# Binder mutations against an HTH araC/xylS-type domain-containing protein

Target, an HTH araC/xylS-type domain-containing protein: MGIYEKRGYLNSDFRIFHLTDQLAKEYEFHYHEFHKITIFIRGNVQYYIEGKTYTLEPYDIVLVEKNDLHRIQVDGSMPYERIIVYISPGFMADYKNEEYDLNFCFQKAKEEHSHVLRIPSLEKSSLFKITNRLERSFDDTEYAGSLYRQLLFLEFMIQLNRAALKKRIEFLDTERYNSKVISILNYINAHLTEALDIDSLADTFFISKYYMMRLFKAETGYTIGSYITYRRLLLARNLIEEGAPITEACFAAGFRDYSTFSRSYKAEFKEPPRNLQSKSKPPQQAGSTPESRKPPGYRFLQ

Starting minibinder: SDEQEKFDEQNVNFLATLFENLSASKRRRLAEILEENMESEKAKRLARRIGEAENSQLKSILREFTSKDLIDTWQLVA

Structure prediction before any mutation:
């Protein structure tokens, strides 16, 4: 069994749903291998994302990147209404060059140390109106309906990224803020591939080992050990996807022995690392699709 | 366990209400995403059935999901 359960995949390029329900729910921390952008409309909701907690206000935009650990607590005292945009990272990779990157909003969120973007009067904006048109476009059977749907999605992403650059926007601070926990997280990520000893961490931050472990768990939802292992697994997987030999990726990510890595990897990702290497080594072919993702789309000059 | 069964039944009720409130076309489209995201062939067939189900059938279909399938479904739509 993995450290954290992977809770979903996305085989399509993108999807959008406007949903309303009224139930109280709380779930364990999870992650998925796609991006998820949520426009919160109403409800009593708390988001817990990568060690940070947010109580949302109407039309806040929640940015959950692939592999972000998160959970949601919904108070059923009123309806929970939201718009969810599901985005394939593979699709988004086609929209990056020297001039722009449609993933910019996620990068900006990292720079701001926040997962929630607040835009004044979002409900009256062209950005919000695009979401309704995009959702309706999935019922479009007219000429070039699928292309039109893609244009609407790209416009949504462009407008969102433009909004993320504007001075009037706010990336929210976490409601639960513990500077020691944030510092511990930063230290772990900066030293991920080195030997990380719990006692040394506690000494570095001038707190007892026991208190540090309880505080870290309470604030992030992870034990320190499980967080380190999870981040090392992600790093190793990225290295393997980039072509590194599996054994080299294991030790480069900070694991001390291969058998521990292999078991943890299989438990977390539900397949051995060898399977990733065979899947992740297509030739580098910008703008072309192998048979598996989407057809060669354009031959306009033929 | 009794705690797991209570948790699963809460998820069934939540998801049934969610699907009941969707138009037929939205229910089918959300069910398609569920099918894409199910790991087993049984779960994929159950997701297809949700997309075609009448409101009265939703709970019985959702009760055939494993606890993992119910959690995966909720995470997708929350």
């Amino acid at each position: 069994m993995g450290i954290y359960e992977k809770r979903g995949y996305l085989n399509s390029d993108f999807r959008i749903f406007h949903l309303t329900d009224q139930l109280a729910k709380e779930y364990e921390f999870h992650y998925h291998e796609f991006h998820k952008i949520t426009i919160f409309i109403r409800g009593n909701v708390q988001y817990y994302i990568e060690g940070k907690t947010y109580t949302l206000e109407p039309y806040d935009i929640v940015l959950v990147e692939k592999n972000d650990l998160h959970r949601i607590q919904v108070d059923g005292s009123m309806p929970y209404e939201r718009i969810i945009v599901y985005i394939s990272p593979g699709f988004m990779a086609d929209y990056k060059n020297e001039e722009y990157d449609l993933n910019f909003c996620f990068q900006k969120a990292k720079e701001e140390h926040s997962h929630v973007l607040r835009i004044p009067s979002l409900e009256k904006s062209s950005l919000f109106k695009i979401t309704n048109r995009l959702e309706r476009s999935f019922d479009d059977t007219e000429y070039a309906g699928s292309l039109y749907r893609q244009l609407l999605f790209l416009e949504f992403m462009i407008q969102l990224n433009r909004a993320a650059l504007k001075k009037r926007i706010e990336f929210l601070d976490t409601e639960r803020y513990n500077s020691k926990v944030i510092s511990i997280l930063n230290y772990i990520n900066a030293h991920l591939t080195e030997a990380l000893d719990i006692d040394s961490l506690a000494d570095t931050f001038f707190i007892s080992k026991y208190y540090m472990m309880r505080l870290f768990k309470a604030e992030t939802g992870y034990t320190i050990g499980s967080y380190i292992t999870y981040r090392r697994l992600l790093l190793a997987r990225n290295l393997i996807e980039e072509g590194a030999p599996i054994t080299e990726a294991c030790f480069a990510a900070g694991f001390r022995d291969y058998s521990t890595f292999s078991r943890s990897y299989k438990a977390e990702f539900k397949e051995p690392p060898r399977n990733l290497q065979s899947k992740s080594k297509p030739p580098q072919q910008a703008g072309s699709t192998p048979e598996s993702r989407k057809p060669p789309g354009y031959r306009f000059l033929q | 366990s009794d705690e797991q069964e209570k948790f699963d039944e809460q998820n069934v009720n939540f998801l049934a209400t969610l699907f009941e409130n969707l138009s037929a076309s939205k229910r089918r489209r959300l069910a398609e995403i569920l099918e894409e995201n199910m790991e087993s062939e049984k779960a994929k067939r159950l997701a297809r059935r949700i997309g075609e189900a009448e409101n009265s059938q939703l709970k019985s279909i959702l009760r055939e999901f494993t606890s993992k399938d119910l959690i995966d479904t909720w995470q997708l739509v929350a």

All structures and outcomes described here were computed rather than measured, and remain unverified predictions.

## 1. Glutamine 75 to isoleucine

The starting binder was the first template, meaning the best design so far. Its Gln75, in helix 5, lay against target Arg7, Tyr27 and His30 and hydrogen-bonded to His30. Mutation to isoleucine left predicted binding basically where it was, and the template stood. Ile75 still touched the arginine and histidine, suggesting that the lost hydrogen bond was dispensable here.

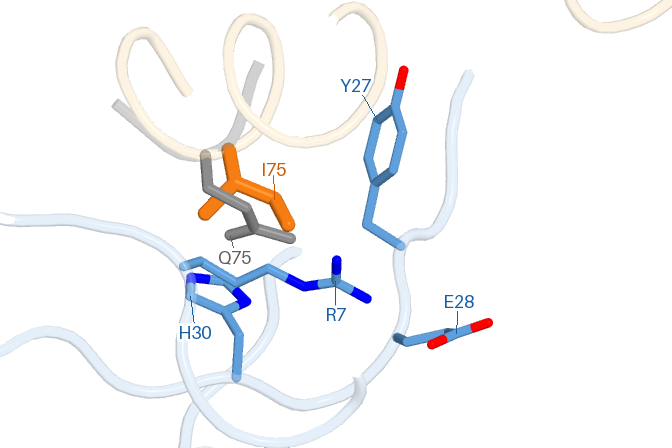
Glutamine 75 (gray) to isoleucine (orange), with target Arg7, Tyr27 and His30 (blue). Dashes in these pictures mark polar contacts in a single prediction; some don't hold up in repeat predictions, and the text doesn't count them.

## 2. Isoleucine 33 to phenylalanine

Binder Ile33, in helix 2, rested on target strand residues Arg15 and Phe17. The phenylalanine variant gained greatly in predicted affinity and became the template. Phe33 kept those partners and reached target Leu10 and Tyr86, while binder Leu18 and Leu22 met target Leu19. The larger ring probably filled a partly aromatic hollow that isoleucine could not span.

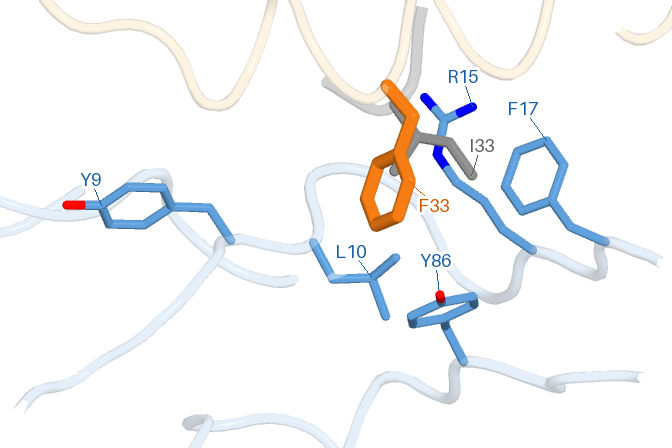
Isoleucine 33 to phenylalanine, with target Leu10, Arg15, Phe17 and Tyr86.

## 3. Positions 37, 38, 39 and 71

This design changed asparagine 37 to arginine, methionine 38 to arginine, glutamate 39 to phenylalanine and isoleucine 71 to methionine. Asn37, ending helix 2, had touched target Gly8 and hydrogen-bonded to the Tyr9 backbone. Ile71, in helix 5, had touched target Tyr27, while loop residues 38 and 39 lacked lasting partners.

The mutations strongly destabilized the modelled complex and were discarded. Arg37 only grazed the target loop, Met71 shifted to target Arg7, and positions 38 and 39 stayed unengaged. Losing the backbone bond may have contributed, but no mutation was isolated.

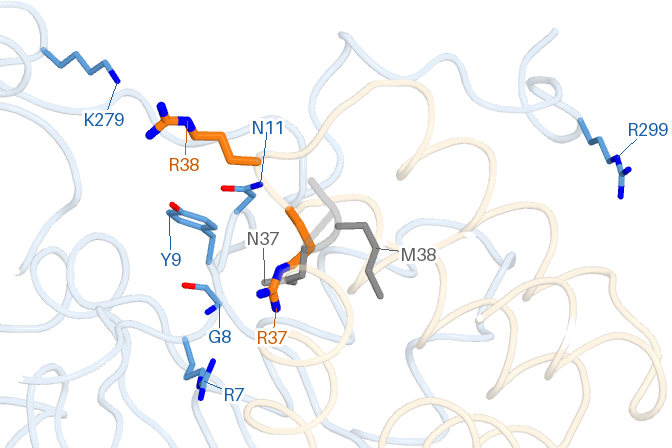
Asparagine 37 to arginine and methionine 38 to arginine, with target Gly8, Tyr9 and Asn11.

## 4. Tryptophan 74 to tyrosine

Binder Trp74, in helix 5, covered target Lys25, Tyr27 and Val74. Tyrosine pushed predicted binding downward and was not kept. It retained the lysine and tyrosine contacts but missed the valine, so the smaller ring probably buried less surface in this setting.

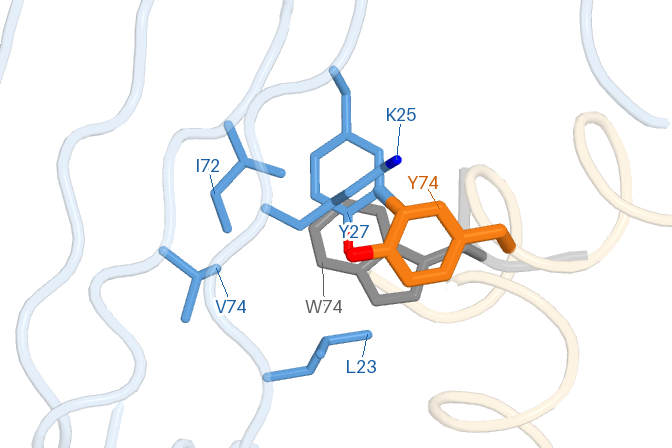
Tryptophan 74 to tyrosine, with target Lys25, Tyr27 and Val74.

## 5. Phenylalanine 14 to alanine

In helix 1, binder Phe14 leaned on target Asp21 and Leu23. The alanine variant gained predicted affinity and became the template. Ala14 touched only the leucine. The contacts did not explain the gain, though the ring may have crowded the aspartate or screened it from water.

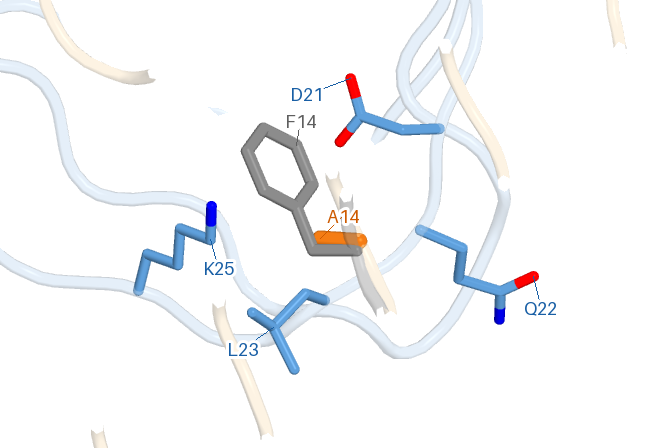
Phenylalanine 14 to alanine, with target Asp21 and Leu23.

## 6. Phenylalanine 33 to glutamate

Binder Phe33 sat among target Leu10, Arg15, Phe17 and Tyr86. The computed outcome of glutamate was a far less stable complex, so phenylalanine stayed. Glu33 formed a salt bridge with target Arg15 but lost Leu10 and Tyr86, and binder Glu36 lost its own bridge to that arginine. Trading one ion pair for another apparently could not repay the lost packing.

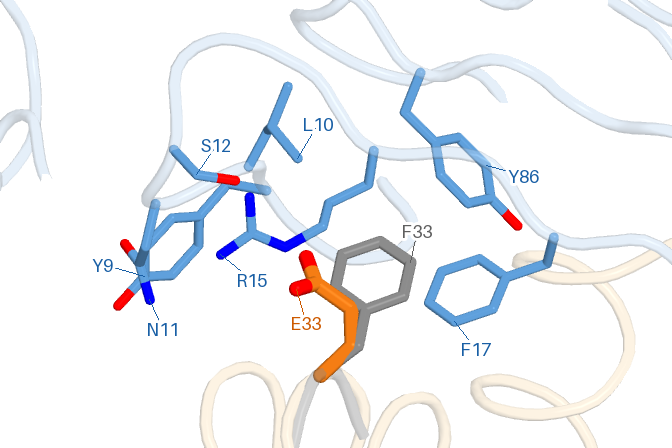
Phenylalanine 33 to glutamate, with target Leu10, Arg15, Phe17 and Tyr86.

## 7. Leucine 30 to glutamate

Binder Leu30, a helical turn from position 33, rested on target Phe17. Glutamate pushed predicted binding sharply downward and was dropped. It touched the same ring, so the likely cost was partly burying a carboxylate against a nonpolar surface.

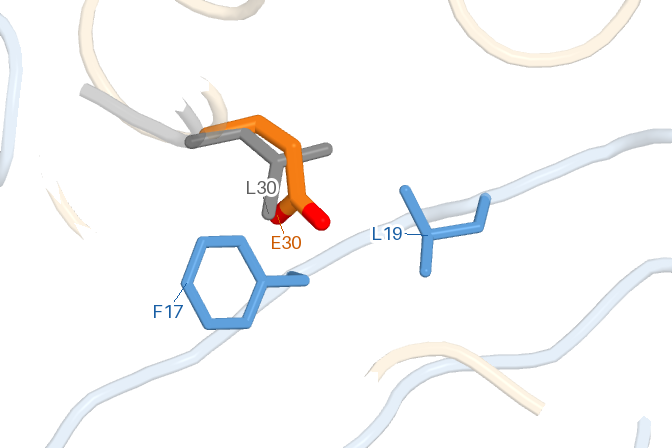
Leucine 30 to glutamate, with target Phe17 and Leu19.

## 8. Positions 11, 29, 36 and 76

The mutations were asparagine 11 to arginine, arginine 29 to lysine, glutamate 36 to aspartate and leucine 76 to tyrosine. Asn11, in helix 1, had hydrogen-bonded to target Lys25 and Tyr27. In helix 2, Arg29 and Glu36 had formed salt bridges with target Asp139 and Arg15, respectively. The Leu76 backbone had bonded to target Tyr86.

The variant lost predicted affinity, and the template stood. Arg11 found no stable partner and both bridges gave way to hydrogen bonds, although Tyr76 added contacts with target Gly8, Tyr9 and Phe34. The polar losses may have outweighed that packing, but individual effects were unresolved.

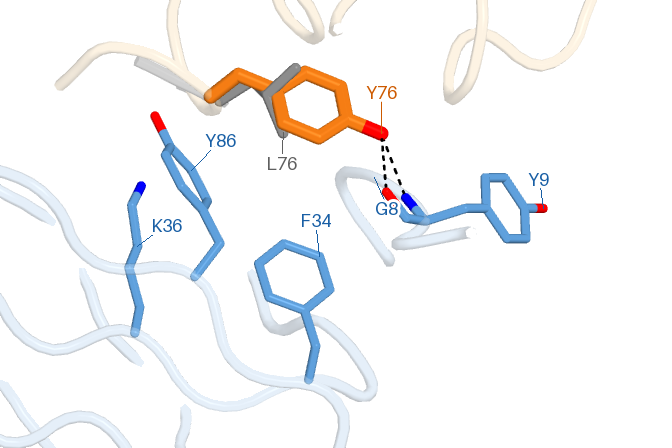
Leucine 76 to tyrosine, with target Gly8, Tyr9, Phe34 and Tyr86.

## 9. Phenylalanine 33 to valine

The binder's Phe33 ring spanned target Leu10, Arg15, Phe17 and Tyr86. Valine greatly destabilized the modelled complex and was set aside. Like the original isoleucine, it reached only target Arg15 and Phe17, suggesting that hydrophobicity without sufficient size was not enough.

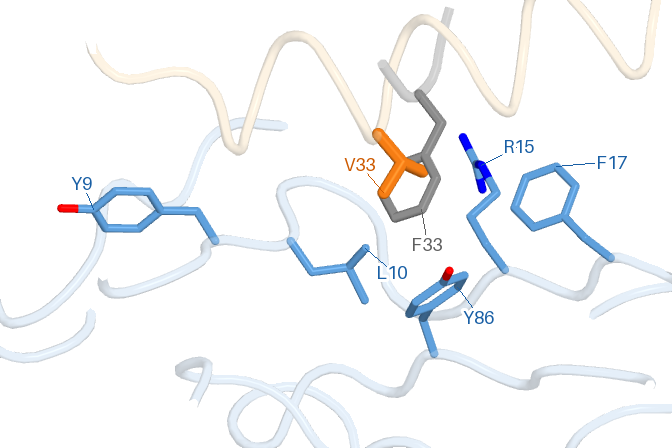
Phenylalanine 33 to valine, with target Leu10, Arg15, Phe17 and Tyr86.

## 10. Alanine 78 to valine

The binder's terminal Ala78 made a backbone hydrogen bond to target Tyr80. Valine moved predicted binding in neither direction to any clear degree, so alanine remained. Val78 kept the bond and added packing against target Tyr27 and Ile72, which may be worth little at a mobile chain end.

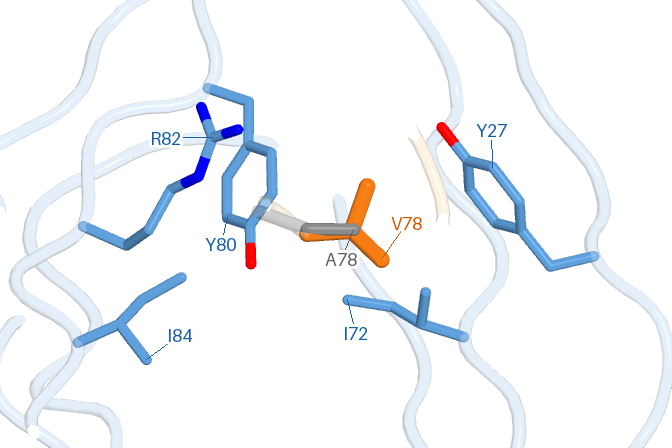
Alanine 78 to valine, with target Tyr27, Ile72 and Tyr80.

## 11. Positions 7, 11, 18 and 74

This design combined phenylalanine 7 to glutamate, asparagine 11 to leucine and leucine 18 to isoleucine, all in helix 1, with tryptophan 74 to tyrosine. Phe7 had touched target Tyr27, Asn11 and Trp74 had engaged target Lys25 and Tyr27, and Leu18 had met target Leu19 and Asp21.

The variant gained predicted affinity and became the template. Glu7 had no persistent contact, Leu11 met target Leu23, and Ile18 kept target Asp21. Tyr74 lay against target Asp21, Leu23, Lys25 and Tyr27 and hydrogen-bonded to the aspartate. Since tyrosine alone had fared worse in design 4, the remodelled helix 1, including Ala14, may have allowed it a better position. No single mutation could be credited.

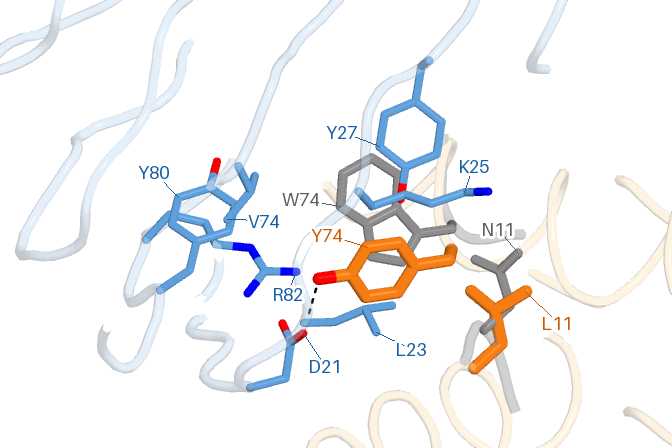
Tryptophan 74 to tyrosine and asparagine 11 to leucine, with target Asp21, Leu23, Lys25 and Tyr27.

## 12. Positions 23, 33, 37 and 75

The mutations were serine 23 to alanine, phenylalanine 33 to tyrosine, asparagine 37 to aspartate and glutamine 75 to glutamate. Loop residue Ser23 had hydrogen-bonded to target Asp139, Asn37 to target Tyr9, and Gln75 to target Arg7, Glu28 and His30. Phe33 had occupied its site beside target Leu10.

The computed outcome was a much less stable complex, and nothing was carried forward. Ala23 lost its partner and Tyr33 lost target Leu10. Asp37 kept its bond, while Glu75 traded its hydrogen bonds for a salt bridge with target Arg7. A poorly accommodated hydroxyl and the missing bonds were both plausible causes.

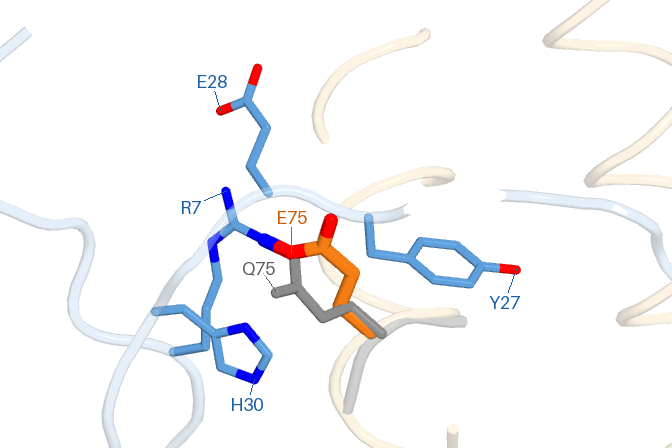
Glutamine 75 to glutamate, with target Arg7, Tyr27, Glu28 and His30.

## 13. Glutamate 36 to aspartate

Binder Glu36 touched target Asn11 and paired with target Arg15. Aspartate basically left predicted binding in place, and the template stood. Both interactions survived, so the shorter acid apparently had enough reach.

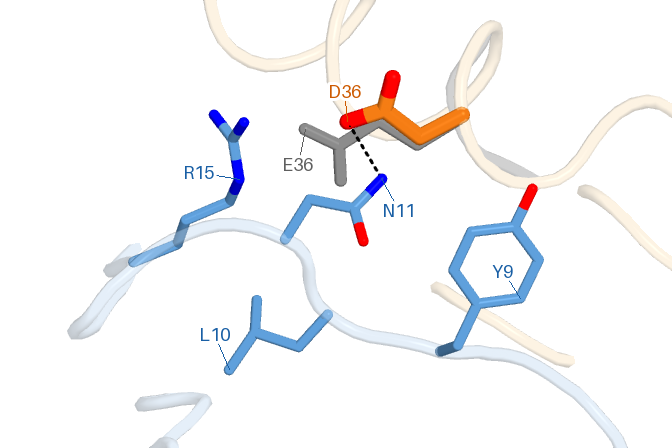
Glutamate 36 to aspartate, with target Asn11 and Arg15.

## 14. Arginine 29 to leucine

Binder Arg29 touched target Phe138, made a backbone hydrogen bond with target Arg15 and lay near the like-charged target Arg149. The leucine variant roughly kept its predicted affinity and was not adopted. Leu29 settled against target Phe17 and Phe138, but binder Phe33 lost target Arg15 and Phe17, and binder Glu36 lost its salt bridge. New packing and relief of repulsion may have balanced these losses.

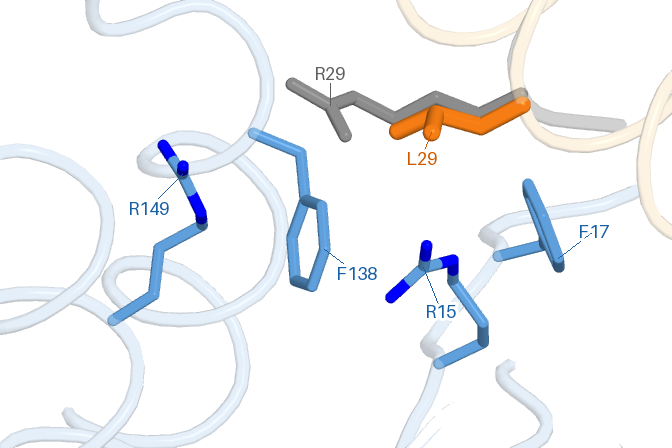
Arginine 29 to leucine, with target Arg15, Phe17, Phe138 and Arg149.

## 15. Positions 26, 33, 75 and 77

This design changed lysine 26 to leucine, phenylalanine 33 to glutamate, glutamine 75 to tyrosine and valine 77 to isoleucine. Lys26 had formed salt bridges with target Glu135 and Asp139, and Phe33 had filled its usual site. Gln75 had bonded to target Arg7, Glu28 and His30, and Val77 had engaged target Leu19 and Arg82.

Together the mutations destabilized the modelled complex and were discarded. Leu26 exchanged its bridges for packing, Glu33 paired with target Arg15, and Tyr75 hydrogen-bonded only to target Glu28. The Ile77 backbone bond moved to target Tyr86. The loss was milder than for Glu33 alone, hinting at compensation, although the templates differed.

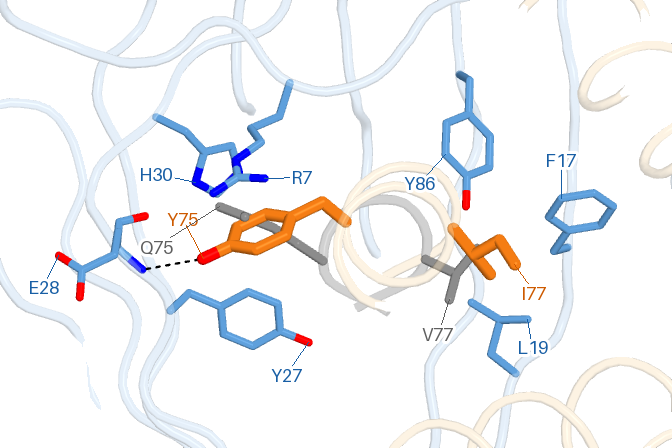
Glutamine 75 to tyrosine and valine 77 to isoleucine, with target Arg7, Leu19, Glu28, His30 and Tyr86.

## 16. Aspartate 72 to threonine

Binder Asp72, in helix 5, formed a salt bridge with target Arg7. Threonine pushed predicted binding essentially nowhere, and aspartate stayed. Thr72 merely brushed the arginine, suggesting that the bridge contributed little, as is common for ion pairs exposed to water.

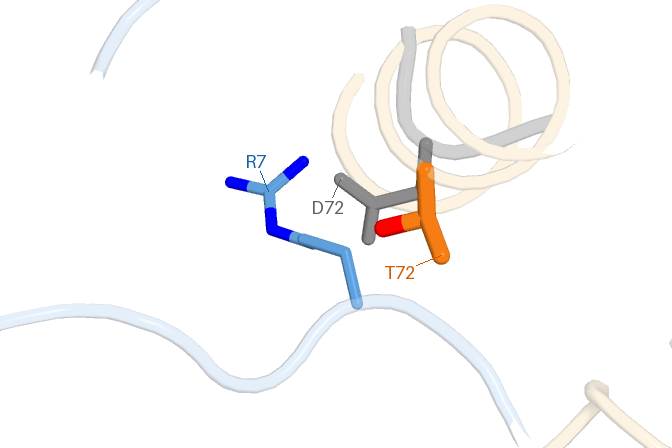
Aspartate 72 to threonine, with target Arg7.

## 17. Leucine 30 to tyrosine

Binder Leu30 lay against target Phe17. The tyrosine variant lost predicted affinity and was dropped. Tyr30 found no additional partner, and binder Thr17 parted from target Asp21. Taken with the glutamate result, this suggested a site suited to a moderately sized, wholly nonpolar side chain.

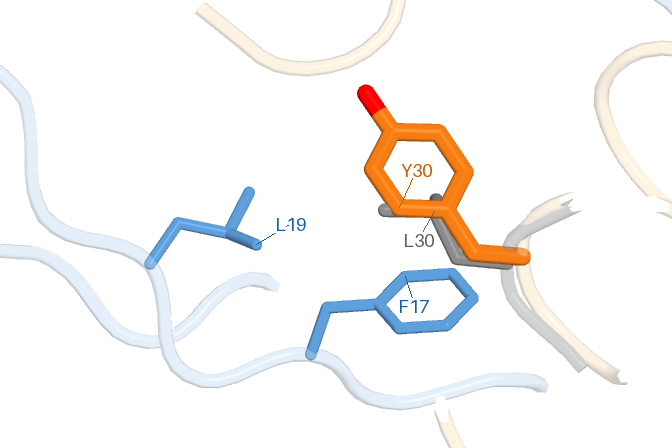
Leucine 30 to tyrosine, with target Phe17 and Leu19.

## What the predictions favored

Design 11 was the best overall, with a confidently modelled interface and far better predicted binding than the start. It differed by carrying Glu7, Leu11, Ala14, Ile18, Phe33 and Tyr74.

Final binder: SDEQEKEDEQLVNALATIFENLSASKRRRLAEFLEENMESEKAKRLARRIGEAENSQLKSILREFTSKDLIDTYQLVA

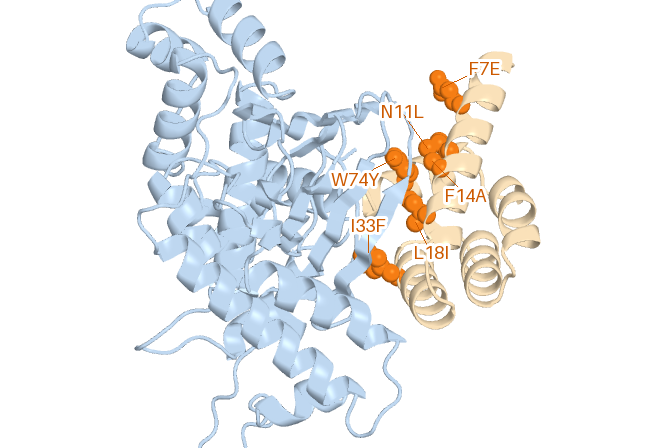
The final complex, with the target pale blue, the binder pale orange and side chains differing from the start as orange spheres.

The predictions favored a nonpolar anchor on binder helix 2: phenylalanine at 33, reaching target Leu10 and Tyr86, and leucine at 30 against target Phe17. They also favored a small residue at 14 beside target Asp21 and Leu23, and tyrosine at 74 only alongside the altered helix 1. Binder Ser23, Lys26 and Asn37 supplied polar contacts that seemed worth keeping, though they were changed only in groups, and residues 76 to 78 held the target's strands through backbone bonds. Positions 29, 36, 72, 75 and 78 each tolerated a lone substitution. The models argued most strongly against glutamate at 30 or 33 and smaller branched residues at 33, and less strongly against tyrosine at 30.